Biochemist: Which surface does this nanobody cover on its target, the Sutterellaceae UPF0250 protein DW133_05785?

The target reads: MTDKQNLIEEQDSLIEFPCDFPIKVMGASVPHFAETIGAAVRELVPDFDPTTITERKSTGNKYTALTVTVRATSRAQLDSIYLMLTSHPLVKIVL

The starting nanobody reads: EVQLVESGGGVVQPGGSLRLSCAASGSISSLSGVYWYRQAAGIERELIATILRIGYVRYVDSVKGRFTISRDNSENTMYLQMNSLRAEDTGLYYCAAVLEIGGDIFKYWGQGTLVTVSS

The predicted pose of the binder on its target:
Amino acid sequence: MTDKQNLIEEQDSLIEFPCDFPIKVMGASVPHFAETIGAAVRELVPDFDPTTITERKSTGNKYTALTVTVRATSRAQLDSIYLMLTSHPLVKIVL
Amino acid sequence: EVQLVESGGGVVQPGGSLRLSCAASGSISSLSGVYWYRQAAGIERELIATILRIGYVRYVDSVKGRFTISRDNSENTMYLQMNSLRAEDTGLYYCAAVLEIGGDIFKYWGQGTLVTVSS
């Protein structure tokens, strides 16, 4: 039996908590995108400071990319933030 | 530049299984996210499965429990295992990958592989 079973999820799940975790959020270039995302994150992370969000618009495009850095205290908390962001109607890609 | 080539599509009866593969031309360990999409005729592409480098995995409700996304860095290949297939799973399946470099996001698409589920 020579099968290699690569469970990349197990390796990636070795994140050490707590950590300051930068989440990349890309979505529609609409007014108040950063503010809307910041408010949604604060509902899950009450001590999150939305003024720390940075944003970048690519030249001639329809999208805005945010960096949302959260102090993550557990994998369960981080997963819940990712679930909310990937489900958000204004968000197209979360990394 | 990353090139993606899907394979493994075909015709299968309801309840059957297929394993789709997506071979990458570059190392997939550097990819920030890997996705599978499907597109039925006349409909927009639907994101159905996500696996991020950080280990976050998500499925849309209609495939949850039946489909499994994975990647194998040693074979430079991403997979979608599809079990308990239904007629509504019929469509063109695309893999996509995202690479983040210095704050820039690059998205790459395969050309698709056809899955037909019919009795």

Structural biologist: CDR2 lies against a helix, while CDR1 and CDR3 reach the neighbouring strands. All structures and outcomes here are computed, not measured. Numbering runs sequentially along each chain, without an antibody scheme.

Biochemist: Binder Tyr56 rests against target Asp79 and Tyr82 and hydrogen-bonds to Leu83's backbone. What does Y56K do?

Structural biologist: It greatly impairs predicted binding. No reliable pose emerges; a flexible, charged lysine probably cannot replace the ring against the helix.

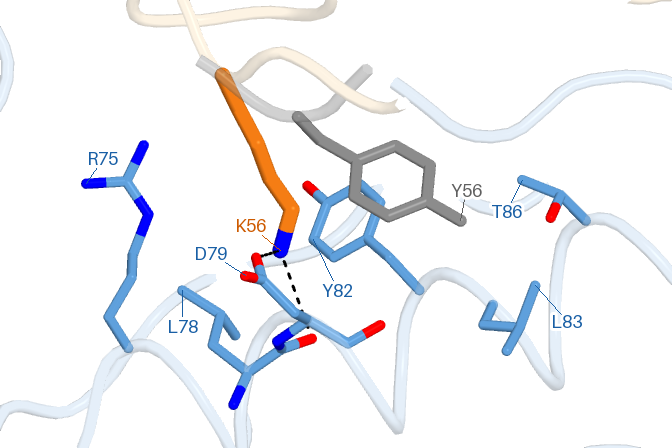
Y56K, old side chain gray and new orange, with target Asp79, Tyr82 and Leu83 in blue. Throughout, dashed lines are the polar contacts of just the one model drawn; the text goes by what most predictions agree on, which may be fewer bonds.

Biochemist: Binder Arg58 hydrogen-bonds to target Thr86, Ser87 and Leu83's backbone. Does R58I affect binding?

Structural biologist: It doesn't appear to in the model. The pose shifts and isoleucine meets target Tyr82 and Leu83, perhaps trading hydrogen bonds for comparable hydrophobic contact. Arginine stays.

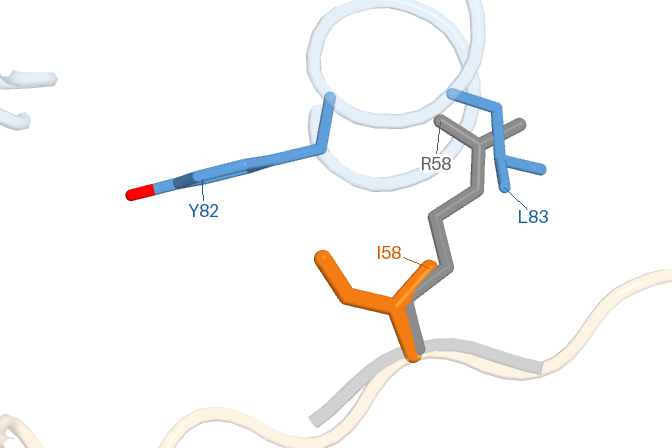
R58I with target Tyr82 and Leu83, the old binder overlaid on the new pose.

Biochemist: Binder Ile105 touches target Met26 and Leu95. Does I105F loosen the hold?

Structural biologist: No, the predicted hold is about the same. Phenylalanine additionally reaches target Lys24 and Ala65, apparently to no benefit, so it isn't kept.

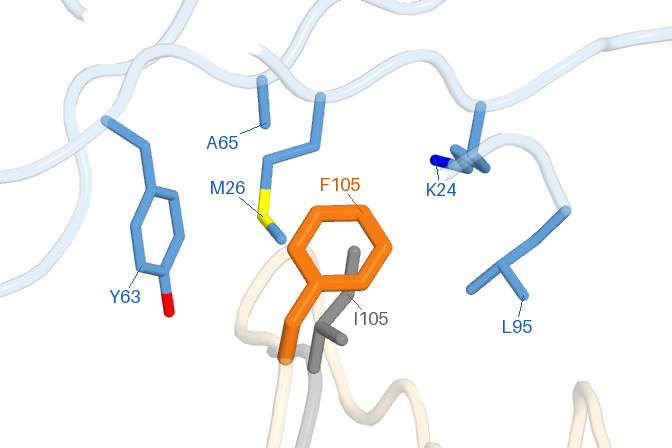
I105F with target Lys24, Met26, Ala65 and Leu95.

Biochemist: Binder Ile54 lies against target Phe21 and Tyr82. Is the I54S mutant at least as good as the start?

Structural biologist: Yes, it surpasses it in predicted binding and becomes the current lead. Serine keeps only Phe21, and the nanobody shifts so its Tyr56 reaches target Leu78 and hydrogen-bonds to Asp79. A smaller residue may let CDR2 settle better.

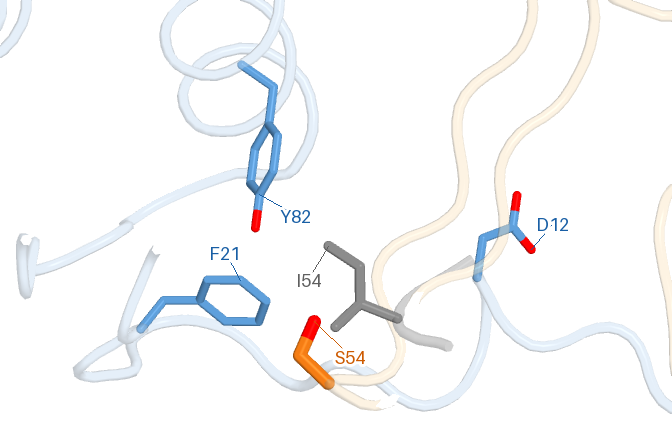
I54S with target Asp12, Phe21 and Tyr82.

Biochemist: Binder Arg58 now only grazes target Arg75, Leu83 and Thr86. What does R58I do here?

Structural biologist: It impairs predicted binding. Isoleucine contacts target Asp79, Tyr82 and Leu83 in a shifted pose, while binder Tyr56 loses its packing against Asp79. The branched side chain may sit awkwardly in this background.

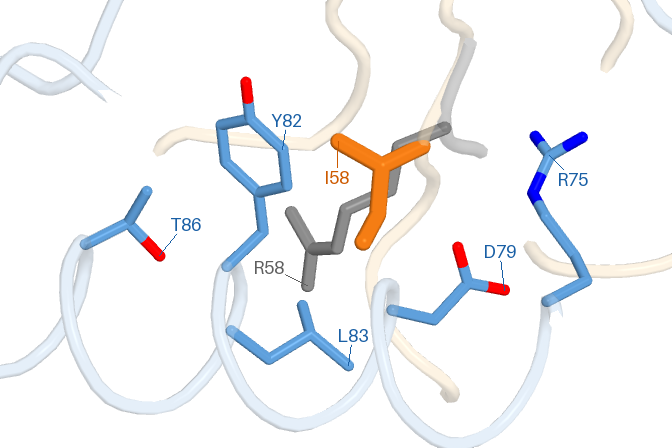
R58I with target Asp79, Tyr82 and Leu83.

Biochemist: Does replacing that same loosely engaged arginine through R58A affect binding?

Structural biologist: It seems to: predicted binding improves, making this the current lead. Alanine touches target Tyr82, and a shift brings binder Tyr35 to target Ile93 and Val94, and framework Leu47 to target Thr86. Isoleucine gains those contacts too, so alanine's small size probably makes the difference.

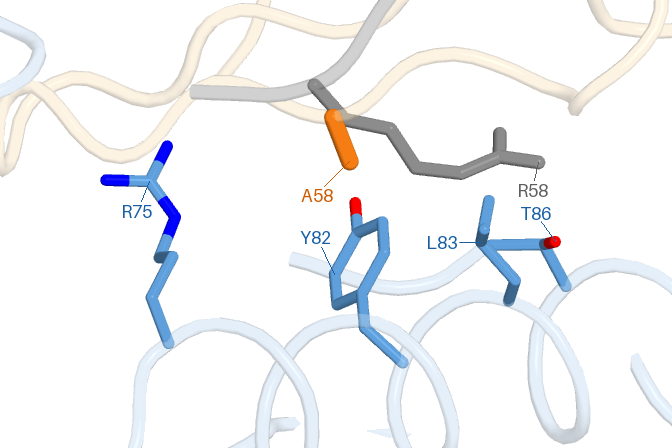
R58A with target Tyr82, Leu83 and Thr86.

Biochemist: Tyr35, in CDR1, now leans on target Ile93 and hydrogen-bonds to Val94's backbone. Does Y35T reduce the hold?

Structural biologist: Yes, the modelled hold is reduced. Threonine makes no lasting contact, presumably being too short to reach that strand.

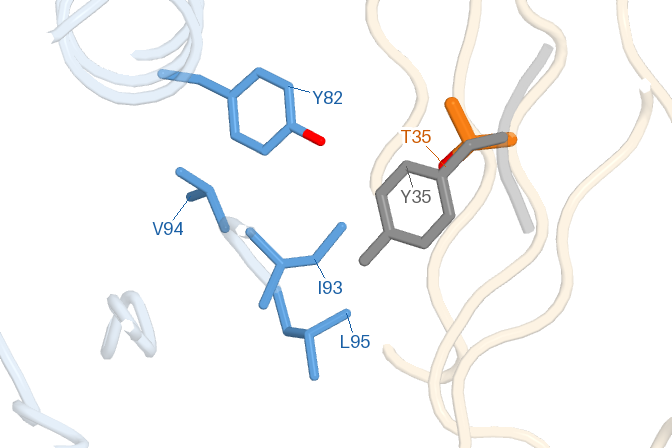
Y35T with target Ile93, Val94 and Leu95.

Biochemist: Binder Ser54 now just brushes target Phe21. Does S54T measure up to the current lead?

Structural biologist: Yes, it is predicted to match it, though serine stays. Threonine hardly touches Phe21 either, suggesting that either small polar residue will do.

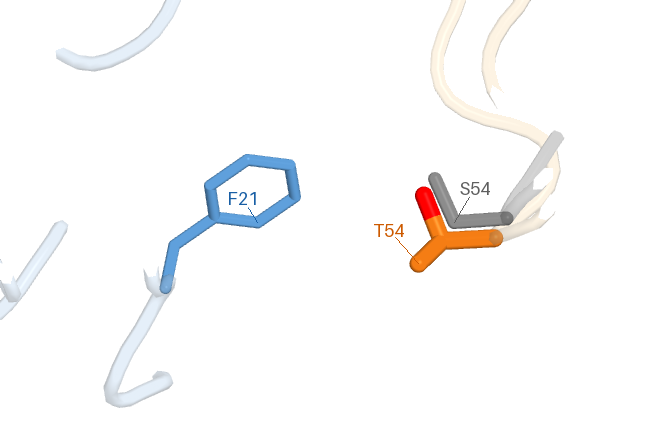
S54T with target Phe21.

Biochemist: Binder Val57 hydrogen-bonds through its backbone to target Arg75. Explain what V57I does.

Structural biologist: It leaves predicted binding essentially unchanged. Isoleucine adds contact with target Ile8 and Gln11, but the retained backbone bond may matter more.

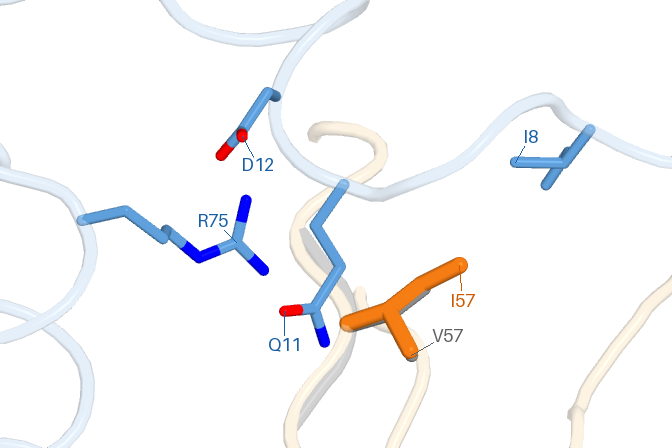
V57I with target Ile8, Gln11 and Arg75.

Biochemist: Val98, in CDR3, sits against target Ile93 and Leu95. Does V98L affect binding?

Structural biologist: It seems to: predicted binding weakens sharply. Leucine keeps only Leu95, the pose moves, and binder Thr50 and Ala58 come off target Tyr82. The longer side chain probably overfills a snug space.

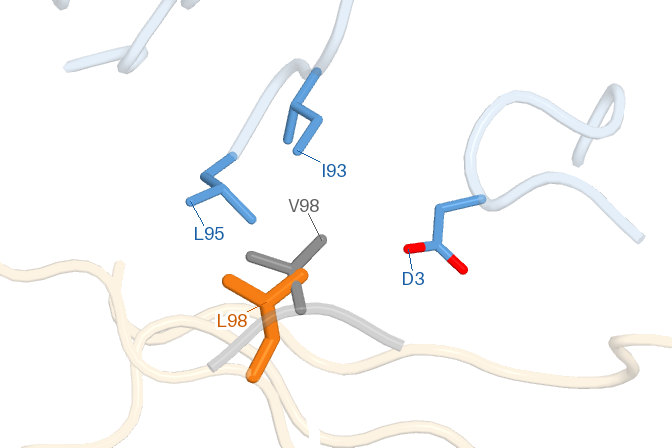
V98L with target Ile93 and Leu95.

Biochemist: Binder Glu100 forms a salt bridge with target Lys24. Does E100Y weaken the hold?

Structural biologist: Yes, the expected hold is far weaker. No dependable pose remains; losing the charge pair, adding a bulky ring, or both could be responsible.

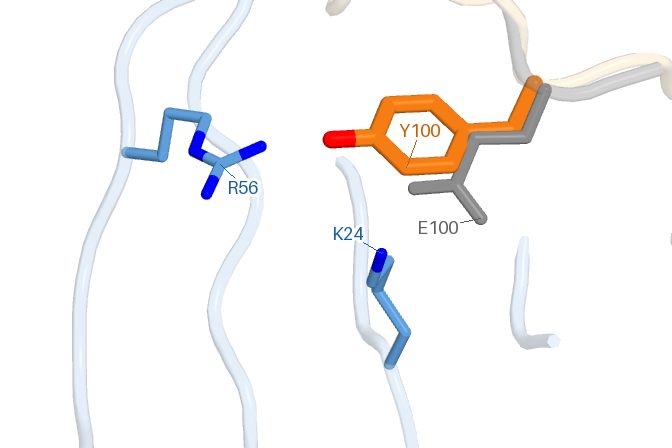
E100Y overlaid on the earlier design's pose, with target Lys24 and Arg56.

Biochemist: Ser32, in CDR1, touches target Leu95. I need something as good as the current lead. Does S32D clear that bar?

Structural biologist: Yes, it roughly matches it in the predictions, without replacing it. Aspartate still touches Leu95, and its charge seems tolerated but finds no partner.

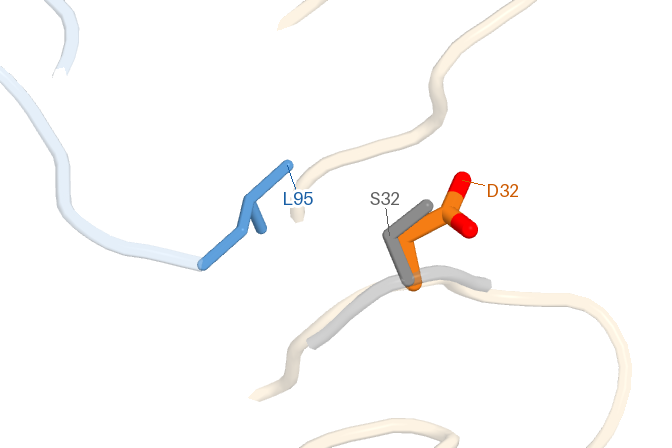
S32D with target Leu95.

Biochemist: Gly103, in CDR3, skims target Arg56 and Tyr63. What does G103A do?

Structural biologist: It impairs computed binding. Alanine contacts target Arg56 and Ser58, but the nanobody shifts, losing packing at its own Tyr35, Leu47 and Thr50. The loop may need glycine's flexibility or small size.

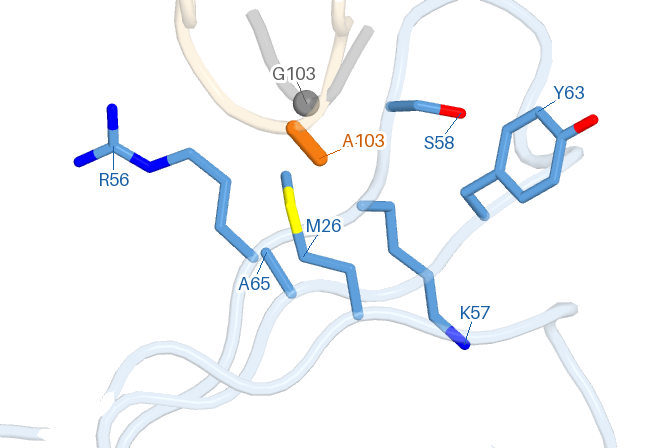
G103A with target Arg56, Ser58 and Tyr63, the old binder overlaid on the new pose.

Biochemist: Binder Ile105 now contacts target Met26 and Tyr63, with a backbone hydrogen bond to the latter. Does I105D affect binding?

Structural biologist: It seems to: modelled binding improves, and this mutant becomes the current lead. Aspartate keeps Met26 and takes over the salt bridge to target Lys24 from binder Glu100, while binder Lys107 gains a hydrogen bond to target Lys92's backbone. Since phenylalanine reaches Lys24 without benefit, the charge is probably what helps.

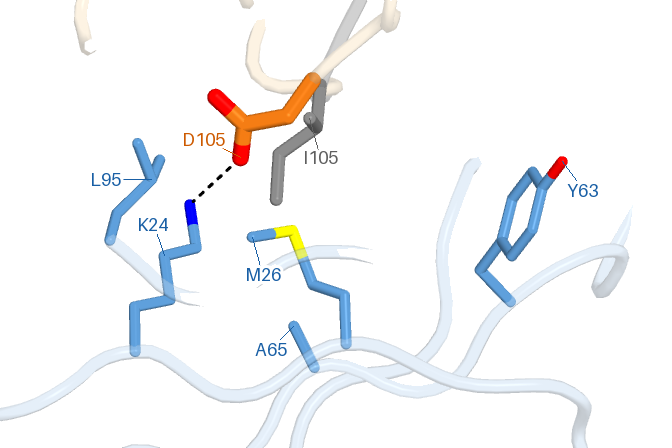
I105D with target Lys24, Met26 and Tyr63.

Biochemist: Binder Tyr35 retains its hydrogen bond to target Val94's backbone. Does Y35V reduce the hold?

Structural biologist: Yes, the predicted hold drops greatly, with no trustworthy pose. Like threonine, valine presumably lacks the reach that delivers tyrosine's hydroxyl to the strand.

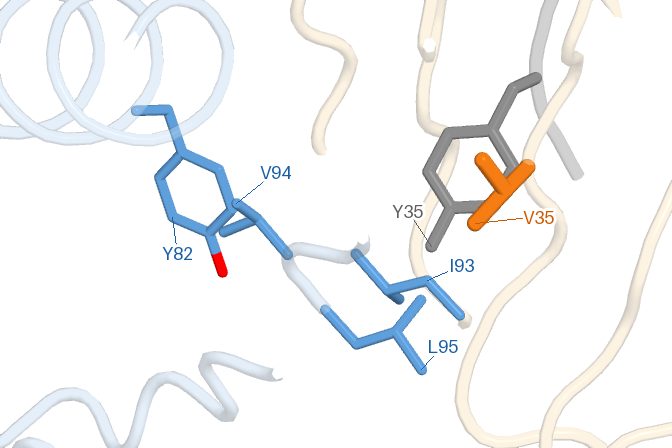
Y35V with target Ile93, Val94 and Leu95.

Biochemist: Binder Tyr56 now lies among target Ile15, Phe21, Arg75, Leu78 and Tyr82, hydrogen-bonding to Asp79. Does Y56Q keep up with the current lead?

Structural biologist: No, its predicted binding falls far short, and its placement is uncertain. Glutamine can hydrogen-bond but, like lysine, probably cannot fill this largely hydrophobic site as a ring does.

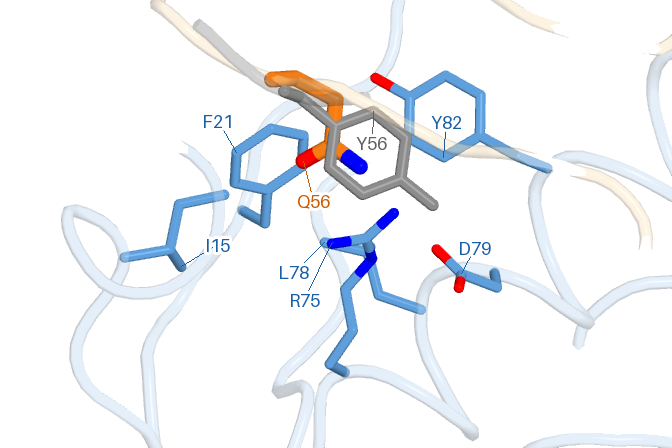
Y56Q with target Ile15, Phe21, Leu78, Asp79 and Tyr82.

Biochemist: Thr50, in CDR2, rests on target Tyr82. What does T50Y do?

Structural biologist: It severely impairs modelled binding. The new tyrosine only grazes target Tyr82 and Thr86, and binder Tyr56 loses target Phe21. The ring seems too large to pack where threonine does.

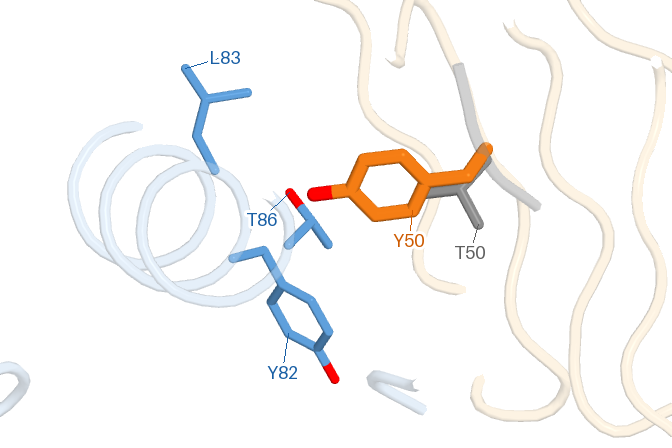
T50Y with target Tyr82, Leu83 and Thr86.

Biochemist: Binder Val57 still makes its backbone bond to target Arg75. Does V57I affect binding in the current lead?

Structural biologist: It doesn't appear to in the predictions, so valine stays. The bond persists and isoleucine touches target Gln11, a loop contact that again seems to add little.

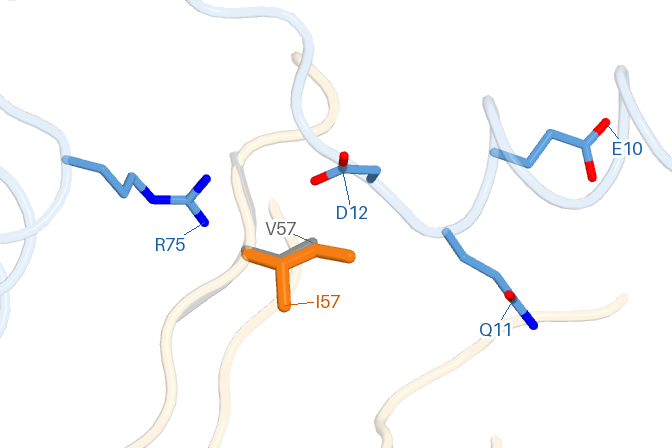
V57I with target Gln11 and Arg75.

Biochemist: Which mutant ranks highest overall?

Structural biologist: The one with the substitutions I54S+R58A+I105D, predicted to bind far better than the start, with a confidently modelled interface.

Its sequence is: EVQLVESGGGVVQPGGSLRLSCAASGSISSLSGVYWYRQAAGIERELIATILRSGYVAYVDSVKGRFTISRDNSENTMYLQMNSLRAEDTGLYYCAAVLEIGGDDFKYWGQGTLVTVSS

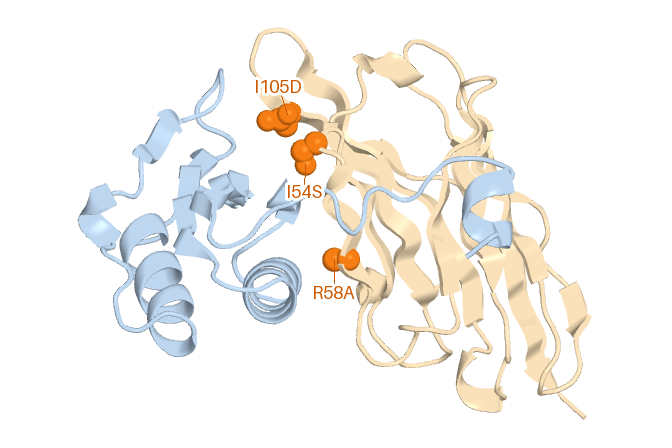
The final complex, target pale blue and binder pale orange, with side chains differing from the start as orange spheres.

Biochemist: So what does this target want from a binder?

Structural biologist: The predictions favor two binder tyrosines: Tyr56 between the target's helix and Phe21, and Tyr35 reaching the backbone of target Val94. They also favor an acidic partner for target Lys24, best supplied here by binder Asp105, and compact side chains at binder Val98 and Thr50, against target Leu95 and Tyr82 respectively.

Elsewhere on the binder, they prefer alanine at 58, serine or threonine at 54 and glycine at 103, while 32 and 57 tolerate the substitutions tried. They argue against replacing either tyrosine with a nonaromatic residue, leaving target Lys24 unpaired, or adding bulk at binder positions 50, 98, 100 and 103.